# Shaping a nanobody against a Novosphingobium ferredoxin

The site on this (2Fe-2S) ferredoxin, from an unclassified Novosphingobium, posed a problem of mixed chemistry. Hydrophobic side chains lay among acidic and basic ones, so a binder had to cover nonpolar surface without burying charges unpaired. All structures and outcomes here were computed, so each change in binding is a prediction and not a measurement.

Target sequence: MAAKGNSHIREISAKWDEVLLVCRKCSRKFPGGFGKKGEQRLEKALKSELKTKGRYKVVPVSCLDICPKHAICLVRASEPGTVHLIKSGATMEDVIETLLPAPAEQ

Starting nanobody: QVQLQESGGGLVQPGGSLRLSCAASGSISSDDTMGWYRQVPGKERELVATIFSKGDTLFADSARGRFTISRGNAKNTVYLQMNNLKPEDTAVYYCWSAKGLRRSTATWGQGTQVTVSS

Predicted complex (target, then binder):
């Protein structure tokens, strides 16, 4: 049974619908907040909004070395090649809408 | 892989109503995110309505207050109830589903025509 792994590595199934990575550094520097009357950081507002929508894991992460001016980097872990730059004034409705699947551009 | 079939489109007068249906030919759980896009010829597709796995919804501004979205009980079906239709609502309506927000799992229907004209 050489192929059977009695290894130090095990796998389990996660039940997340999606994992969202939010740049912690950008989030702290943003002058206007998000959520109710702009009082929250993006990651907190996003967690709150997504709570009623599904099992979404919002993870604040260290610098992603993108360093956009006046925006916060948001990355969908399932599609790490696309970085969303979220500017002040974006509603959580706008943010979630941009994360939804879309057909290819015509 | 899931296949989606839209129905319920047609010709209707301004102010009228239509109910679009989207049925899956494969297995869709109530845990999937589902929704509707529409496309007017020569324009980009526009998000219309989304229903999330926990039942919350999201609507485009153009649809808010006039359209509702719901799931069938034990069926892999999503409905779009469109009320007070306007000529601007004329488009091909496409159903879609995905696992959460994962675009790689997205499936799209072939579309159903809605025409609002007097």
């Amino acid at each position: 049974m050489a192929a059977k792994g009695n290894s130090h590595i095990r796998e389990i199934s996660a039940k997340w619908d999606e994992v969202l990575l939010v740049c912690r550094k950008c989030s702290r520097k943003f002058p206007g907040g998000f959520g109710k009357k702009g009082e929250q950081r993006l990651e907190k507002a996003l967690k709150s909004e997504l709570k009623t929508k599904g099992r979404y894991k919002v993870v604040p992460v260290s610098c992603l070395d993108i360093c956009p001016k006046h925006a916060i980097c948001l990355v969908r872990a399932s599609e790490p090649g696309t970085v969303h730059l979220i500017k002040s004034g974006a509603t959580m409705e706008d943010v979630i809408e941009t994360l939804l699947p879309a057909p290819a551009e015509q | 892989q899931v296949q989606l079939q839209e129905s319920g489109g047609g010709l209707v007068q301004p102010g009228g109503s239509l109910r679009l249906s989207c049925a899956a030919s494969g297995s869709i759980s109530s845990d999937d995110t589902m929704g509707w896009y529409r496309q007017v010829p020569g324009k980009e597709r526009e998000l219309v309505a989304t229903i999330f796995s926990k039942g919350d919804t999201l609507f485009a501004d153009s649809a808010r207050g006039r359209f509702t979205i719901s799931r069938g009980n034990a069926k892999n079906t999503v409905y779009l109830q469109m009320n007070n239709l306007k000529p601007e609502d004329t488009a091909v309506y496409y159903c879609w589903s995905a696992k959460g927000l994962r675009r790689s799992t997205a499936t799209w229907g072939q579309g159903t025509q809605v025409t609002v004209s007097s």

Numbering runs sequentially along each chain, without an antibody scheme. Each candidate was made from the incumbent, the best design up to that point.

## 1. Lysine 99 to arginine

Binder Lys99, in CDR3, had no stable partner on the target. Its mutation to arginine left predicted binding essentially unchanged, and the starting design remained the incumbent. Arg99 rested against target Asp17, a contact that apparently added little.

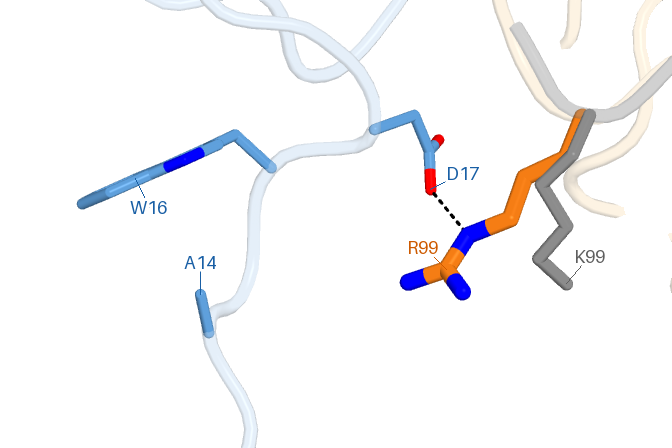
Lysine 99 to arginine near target Trp16 and Asp17, with the old side chain gray, the new one orange and target residues blue. These views use one predicted model apiece and draw its polar contacts as dashes; some don't hold up in repeat predictions, and the text doesn't count them.

## 2. Phenylalanine 52 to tryptophan, serine 104 to leucine

Binder Phe52, in CDR2, lay against target Lys53, Ile96 and Leu100, while Ser104 in CDR3 grazed target Glu79. Predicted affinity decreased, and the pair was dropped. Trp52 kept those partners and hydrogen-bonded to target Tyr56, while Leu104 remained peripheral. However, binder Ser53 and Arg103 lost hydrogen bonds to the target backbone, suggesting that added bulk had displaced neighbours.

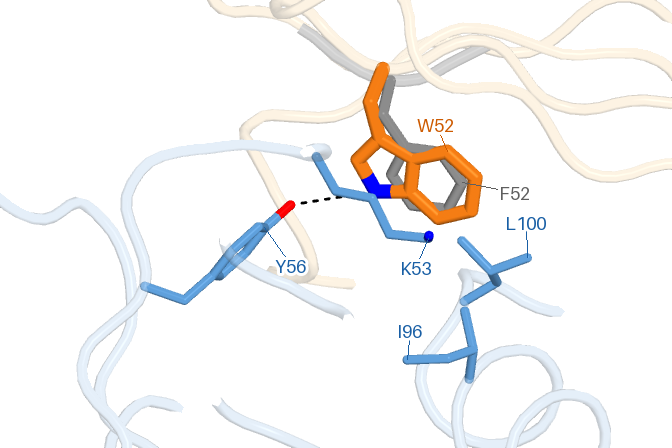
Phenylalanine 52 to tryptophan, with target Lys53, Tyr56, Ile96 and Leu100.

## 3. Leucine 101 to phenylalanine

In CDR3, binder Leu101 touched target Glu18, Tyr56, Leu99 and Leu100. Phenylalanine was predicted to boost binding, and this candidate became the incumbent. The ring retained those contacts and reached target Leu20, Leu50, Arg76 and Ile96, while its backbone hydrogen-bonded to Arg76. It probably filled a largely hydrophobic pocket more completely.

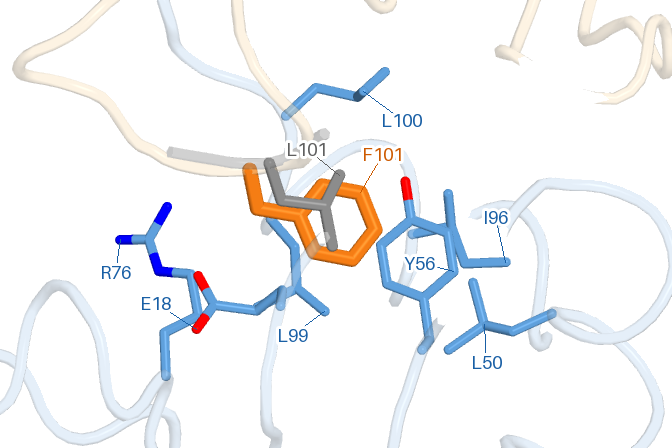
Leucine 101 to phenylalanine, with target Leu50, Tyr56, Arg76 and Ile96.

## 4. Threonine 33 to tyrosine, aspartate 56 to glutamate

Binder Thr33, in CDR1, brushed target Tyr56 and Leu100. Asp56, in CDR2, hydrogen-bonded to target Thr52 and formed a salt bridge with target Lys53. Predicted binding was greatly reduced, so the incumbent stayed. Tyr33 hydrogen-bonded to target Tyr56 and the Lys53 backbone. Glu56 kept the polar bonds but lost close packing and lay near target Glu49, a like charge. Its extra length may have fitted poorly, though neither mutation was tested alone.

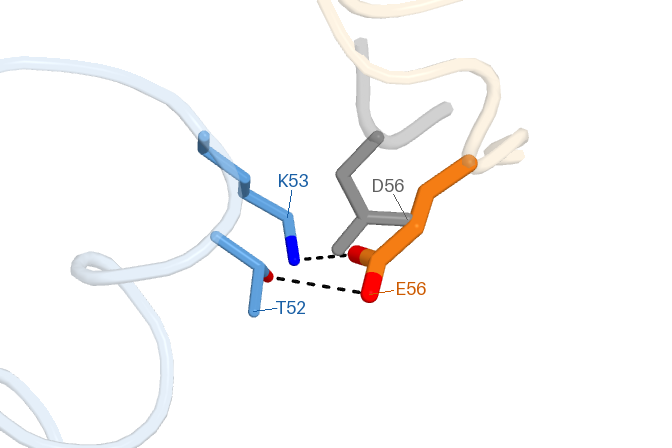
Aspartate 56 to glutamate, with target Thr52 and Lys53.

## 5. Aspartate 32 to asparagine, threonine 33 to asparagine

In CDR1, binder Asp32 made no lasting contact, and Thr33 only skimmed target Tyr56 and Leu100. Predicted affinity increased, and both mutations were carried forward. Asn32 still had no partner, whereas Asn33 hydrogen-bonded to target Tyr56. Making that bond with a compact side chain may have helped, as may removing a negative charge, but the effects were not separated.

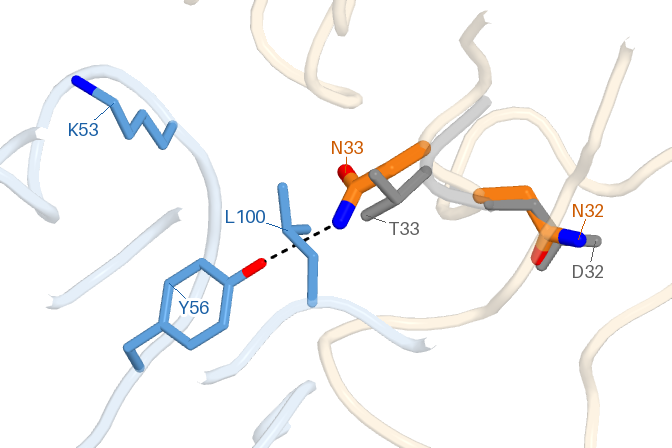
Aspartate 32 and threonine 33 to asparagine, with target Lys53, Tyr56 and Leu100.

## 6. Alanine 106 to leucine

Binder Ala106, in CDR3, lightly touched target Pro101. With leucine, predicted binding was about the same, and the incumbent stood. Leu106 met target Pro101 and Ala102, but binder Trp96 lost its contact with that proline, so gain and loss may have cancelled.

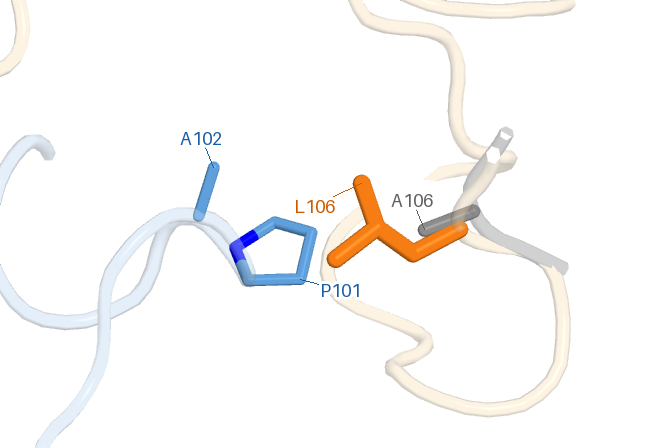
Alanine 106 to leucine, with target Pro101 and Ala102.

## 7. Phenylalanine 52 to glycine

The ring of binder Phe52 covered target Lys53, Ile96 and Leu100. Removing it was predicted to diminish binding severely, and the mutation was discarded. The complex could not be modelled reliably, plausibly because glycine left a hydrophobic gap and loosened CDR2.

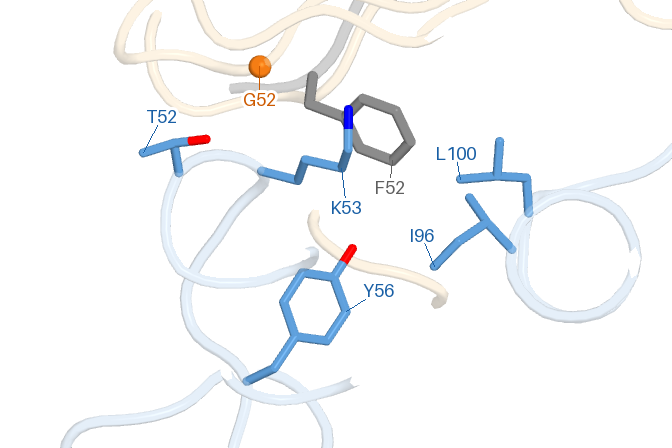
Phenylalanine 52 to glycine, with target Lys53, Ile96 and Leu100.

## 8. Asparagine 33 to aspartate, leucine 58 to aspartate

Binder Asn33 hydrogen-bonded to target Tyr56, and Leu58 in CDR2 leaned on Glu93, Ile96 and Glu97 of a target helix. Predicted affinity decreased sharply, and neither mutation was kept. No dependable binding geometry emerged. A carboxylate facing that acidic helix was a likely liability, although Asp33 could also have contributed.

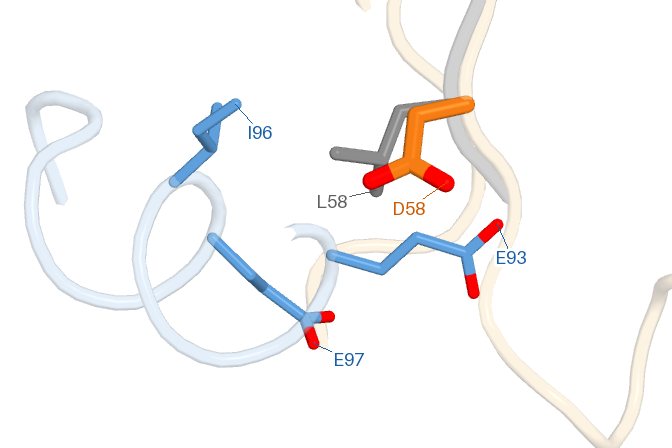
Leucine 58 to aspartate, overlaid on the earlier design's pose, with target Glu93, Ile96 and Glu97.

## 9. Asparagine 33 to phenylalanine, phenylalanine 101 to leucine

Binder Asn33 bonded to target Tyr56, while binder Phe101 occupied the hydrophobic pocket. Together the mutations reduced predicted binding and were set aside. Phe33 traded the hydrogen bond for contact with target Leu100 and Pro101, and Leu101 fell short of target Leu20, Leu50 and Ile96. Candidate 3 suggested that the emptier pocket explained at least part of the loss.

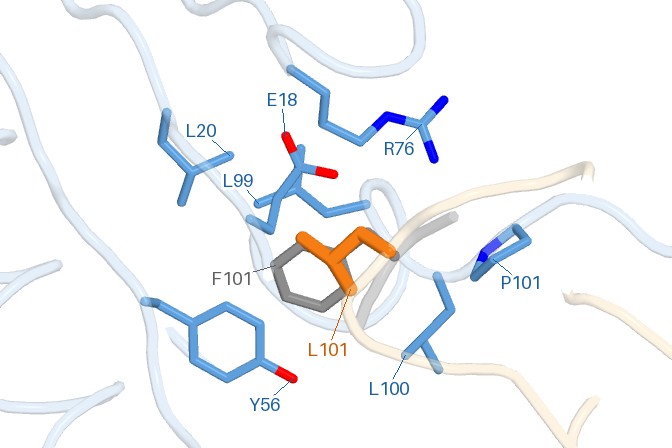
Phenylalanine 101 to leucine, with target Leu20, Tyr56, Arg76 and Leu99.

## 10. Arginine 102 to lysine

Binder Arg102, in CDR3, hydrogen-bonded to the backbone of target Trp16 and Asp17. Predicted affinity held roughly level, and arginine was retained. Lys102 lay against target Ser78 instead, which implied that the original bonds were dispensable.

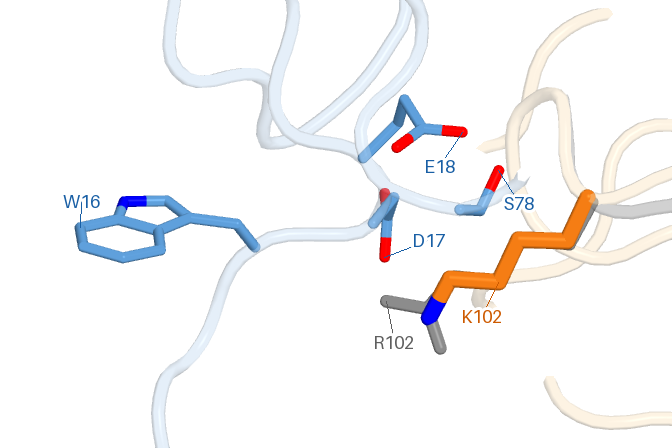
Arginine 102 to lysine, with target Trp16, Asp17 and Ser78.

## 11. Aspartate 56 to tryptophan, glycine 100 to alanine

Binder Asp56 engaged target Thr52 and Lys53, and Gly100 in CDR3 made glancing contact with target Asp17, Tyr56 and Pro101. A large reduction in predicted binding followed, leaving the incumbent in place. The nanobody could not be positioned with confidence. Exchanging a salt bridge for a bulky ring was a plausible cause, but alanine might also have strained CDR3.

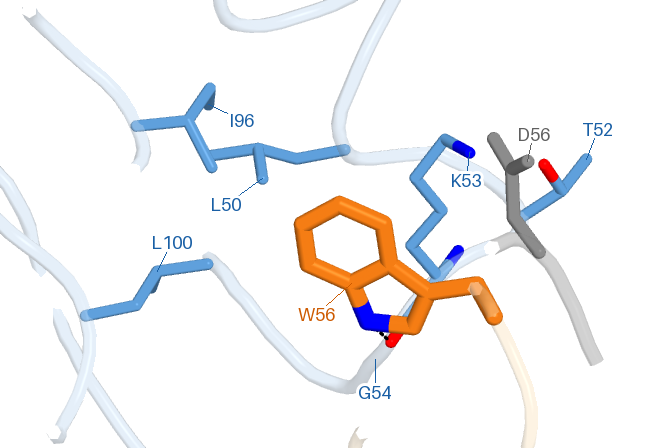
Aspartate 56 to tryptophan, with target Thr52, Lys53 and Gly54.

## 12. Aspartate 56 to asparagine, alanine 106 to valine

Binder Asp56 paired with target Thr52 and Lys53, while binder Ala106 just reached target Pro101. These mutations were predicted to diminish binding greatly and were dropped. The resulting geometry was uncertain. Since position 106 had tolerated leucine, suspicion fell on asparagine, which resembles aspartate but lacks its charge.

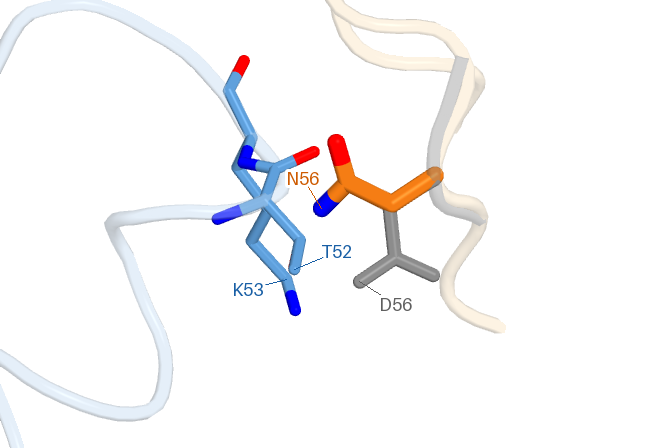
Aspartate 56 to asparagine, overlaid on the earlier design's pose, with target Thr52 and Lys53.

## 13. Phenylalanine 101 to tryptophan

Binder Phe101 sat among target Glu18, Leu20, Leu50, Tyr56, Arg76, Ile96, Leu99 and Leu100. With tryptophan, predicted affinity decreased steeply, so phenylalanine stayed. Trp101 kept the backbone hydrogen bond but lost packing against target Glu18, Leu20, Arg76 and Ile96, and binder Ser53 and Arg102 lost hydrogen bonds. The indole was probably too large to seat properly.

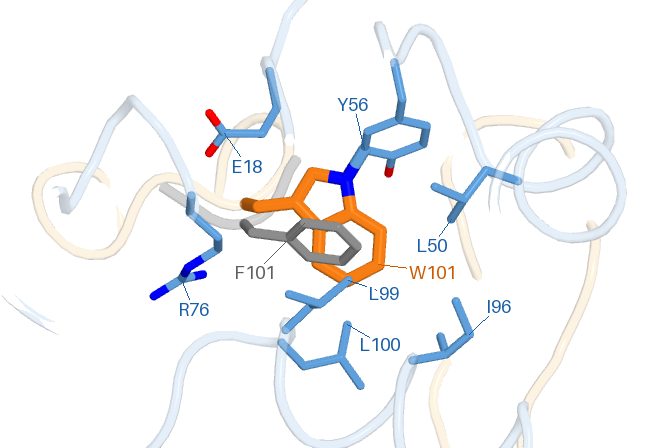
Phenylalanine 101 to tryptophan, with target Leu50, Tyr56, Leu99 and Leu100.

## 14. Lysine 99 to tyrosine

In the incumbent, binder Lys99 grazed target Trp16 and Asp17. Tyrosine left predicted binding effectively unchanged and was not adopted. It hydrogen-bonded to target Asp17, while binder Arg102 lost its bond to target Trp16. As with arginine, extra contact with this loop seemed to bring no net benefit.

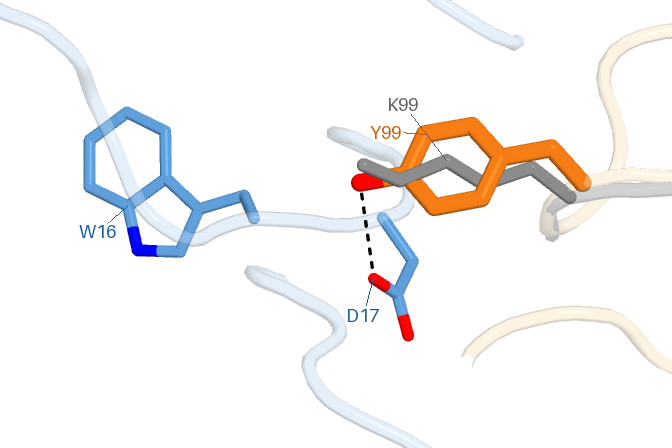
Lysine 99 to tyrosine, with target Trp16 and Asp17.

## 15. Aspartate 56 to serine

Binder Asp56 held target Thr52 by a hydrogen bond and target Lys53 by a salt bridge. Predicted binding was strongly reduced, and aspartate was kept. No trustworthy arrangement of the complex was found. This lone mutation isolated position 56, supporting the inference that its short, charged side chain anchored CDR2.

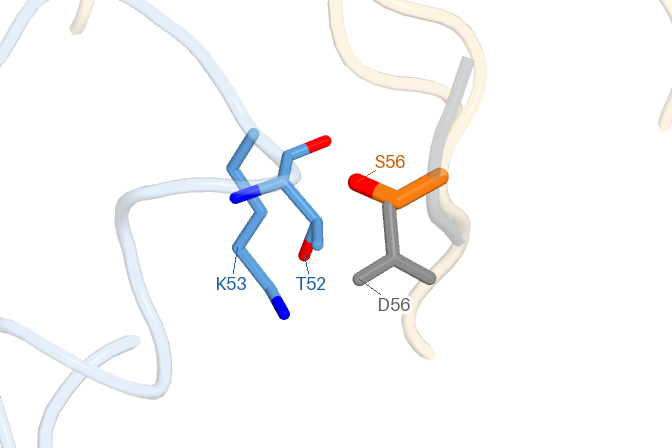
Aspartate 56 to serine, overlaid on the earlier design's pose, with target Thr52 and Lys53.

## 16. Phenylalanine 101 to serine

Binder Phe101 spanned the pocket between the target's strands and helices. Serine decreased predicted affinity, and the incumbent remained. Ser101 hydrogen-bonded to target Glu18 and kept the backbone bond to target Arg76, but packed only against target Leu99. The new polar bond apparently could not replace the buried ring.

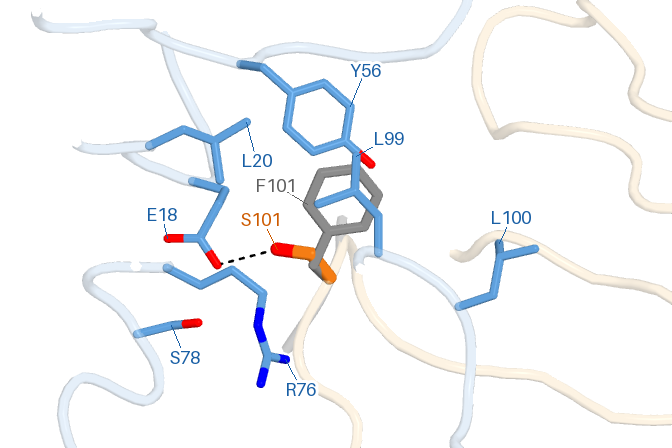
Phenylalanine 101 to serine, with target Glu18, Arg76 and Leu99.

## The resulting design

Candidate 5 was the best overall, carrying aspartate 32 to asparagine, threonine 33 to asparagine and leucine 101 to phenylalanine. Its predicted binding was improved over the start, and its interface was modelled with moderate confidence.

Final nanobody: QVQLQESGGGLVQPGGSLRLSCAASGSISSDNNMGWYRQVPGKERELVATIFSKGDTLFADSARGRFTISRGNAKNTVYLQMNNLKPEDTAVYYCWSAKGFRRSTATWGQGTQVTVSS

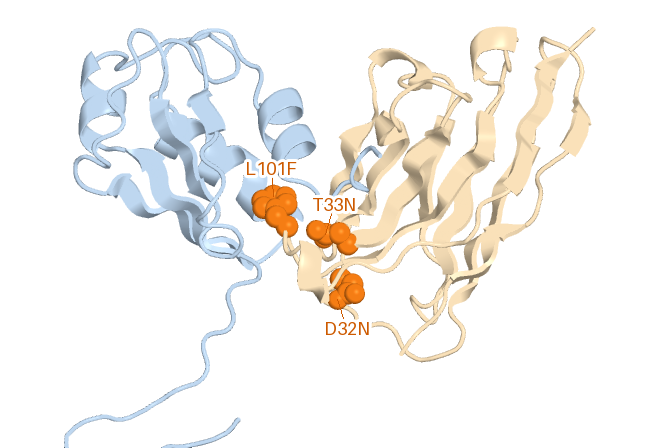
The final complex, with the target pale blue, the binder pale orange and side chains that differ from the start as orange spheres.

## What this target wants from a binder

The predictions favored phenylalanine at binder position 101, in the pocket lined by target Leu20, Leu50, Tyr56 and Ile96. Leucine and serine appeared to underfill it, and tryptophan to overfill it. In CDR2 they favored Phe52 over target Ile96 and Leu100, and Asp56 against target Thr52 and Lys53. Every candidate that replaced this aspartate fared far worse.

Evidence from paired mutations, and therefore less certain, favored neutral asparagines at binder positions 32 and 33 and a hydrophobic Leu58 against the acidic helix. Binder positions 99, 102 and 106 accepted single mutations without gain. The predictions argued against removing or enlarging the central rings, altering Asp56, or placing negative charge opposite target Glu93 and Glu97.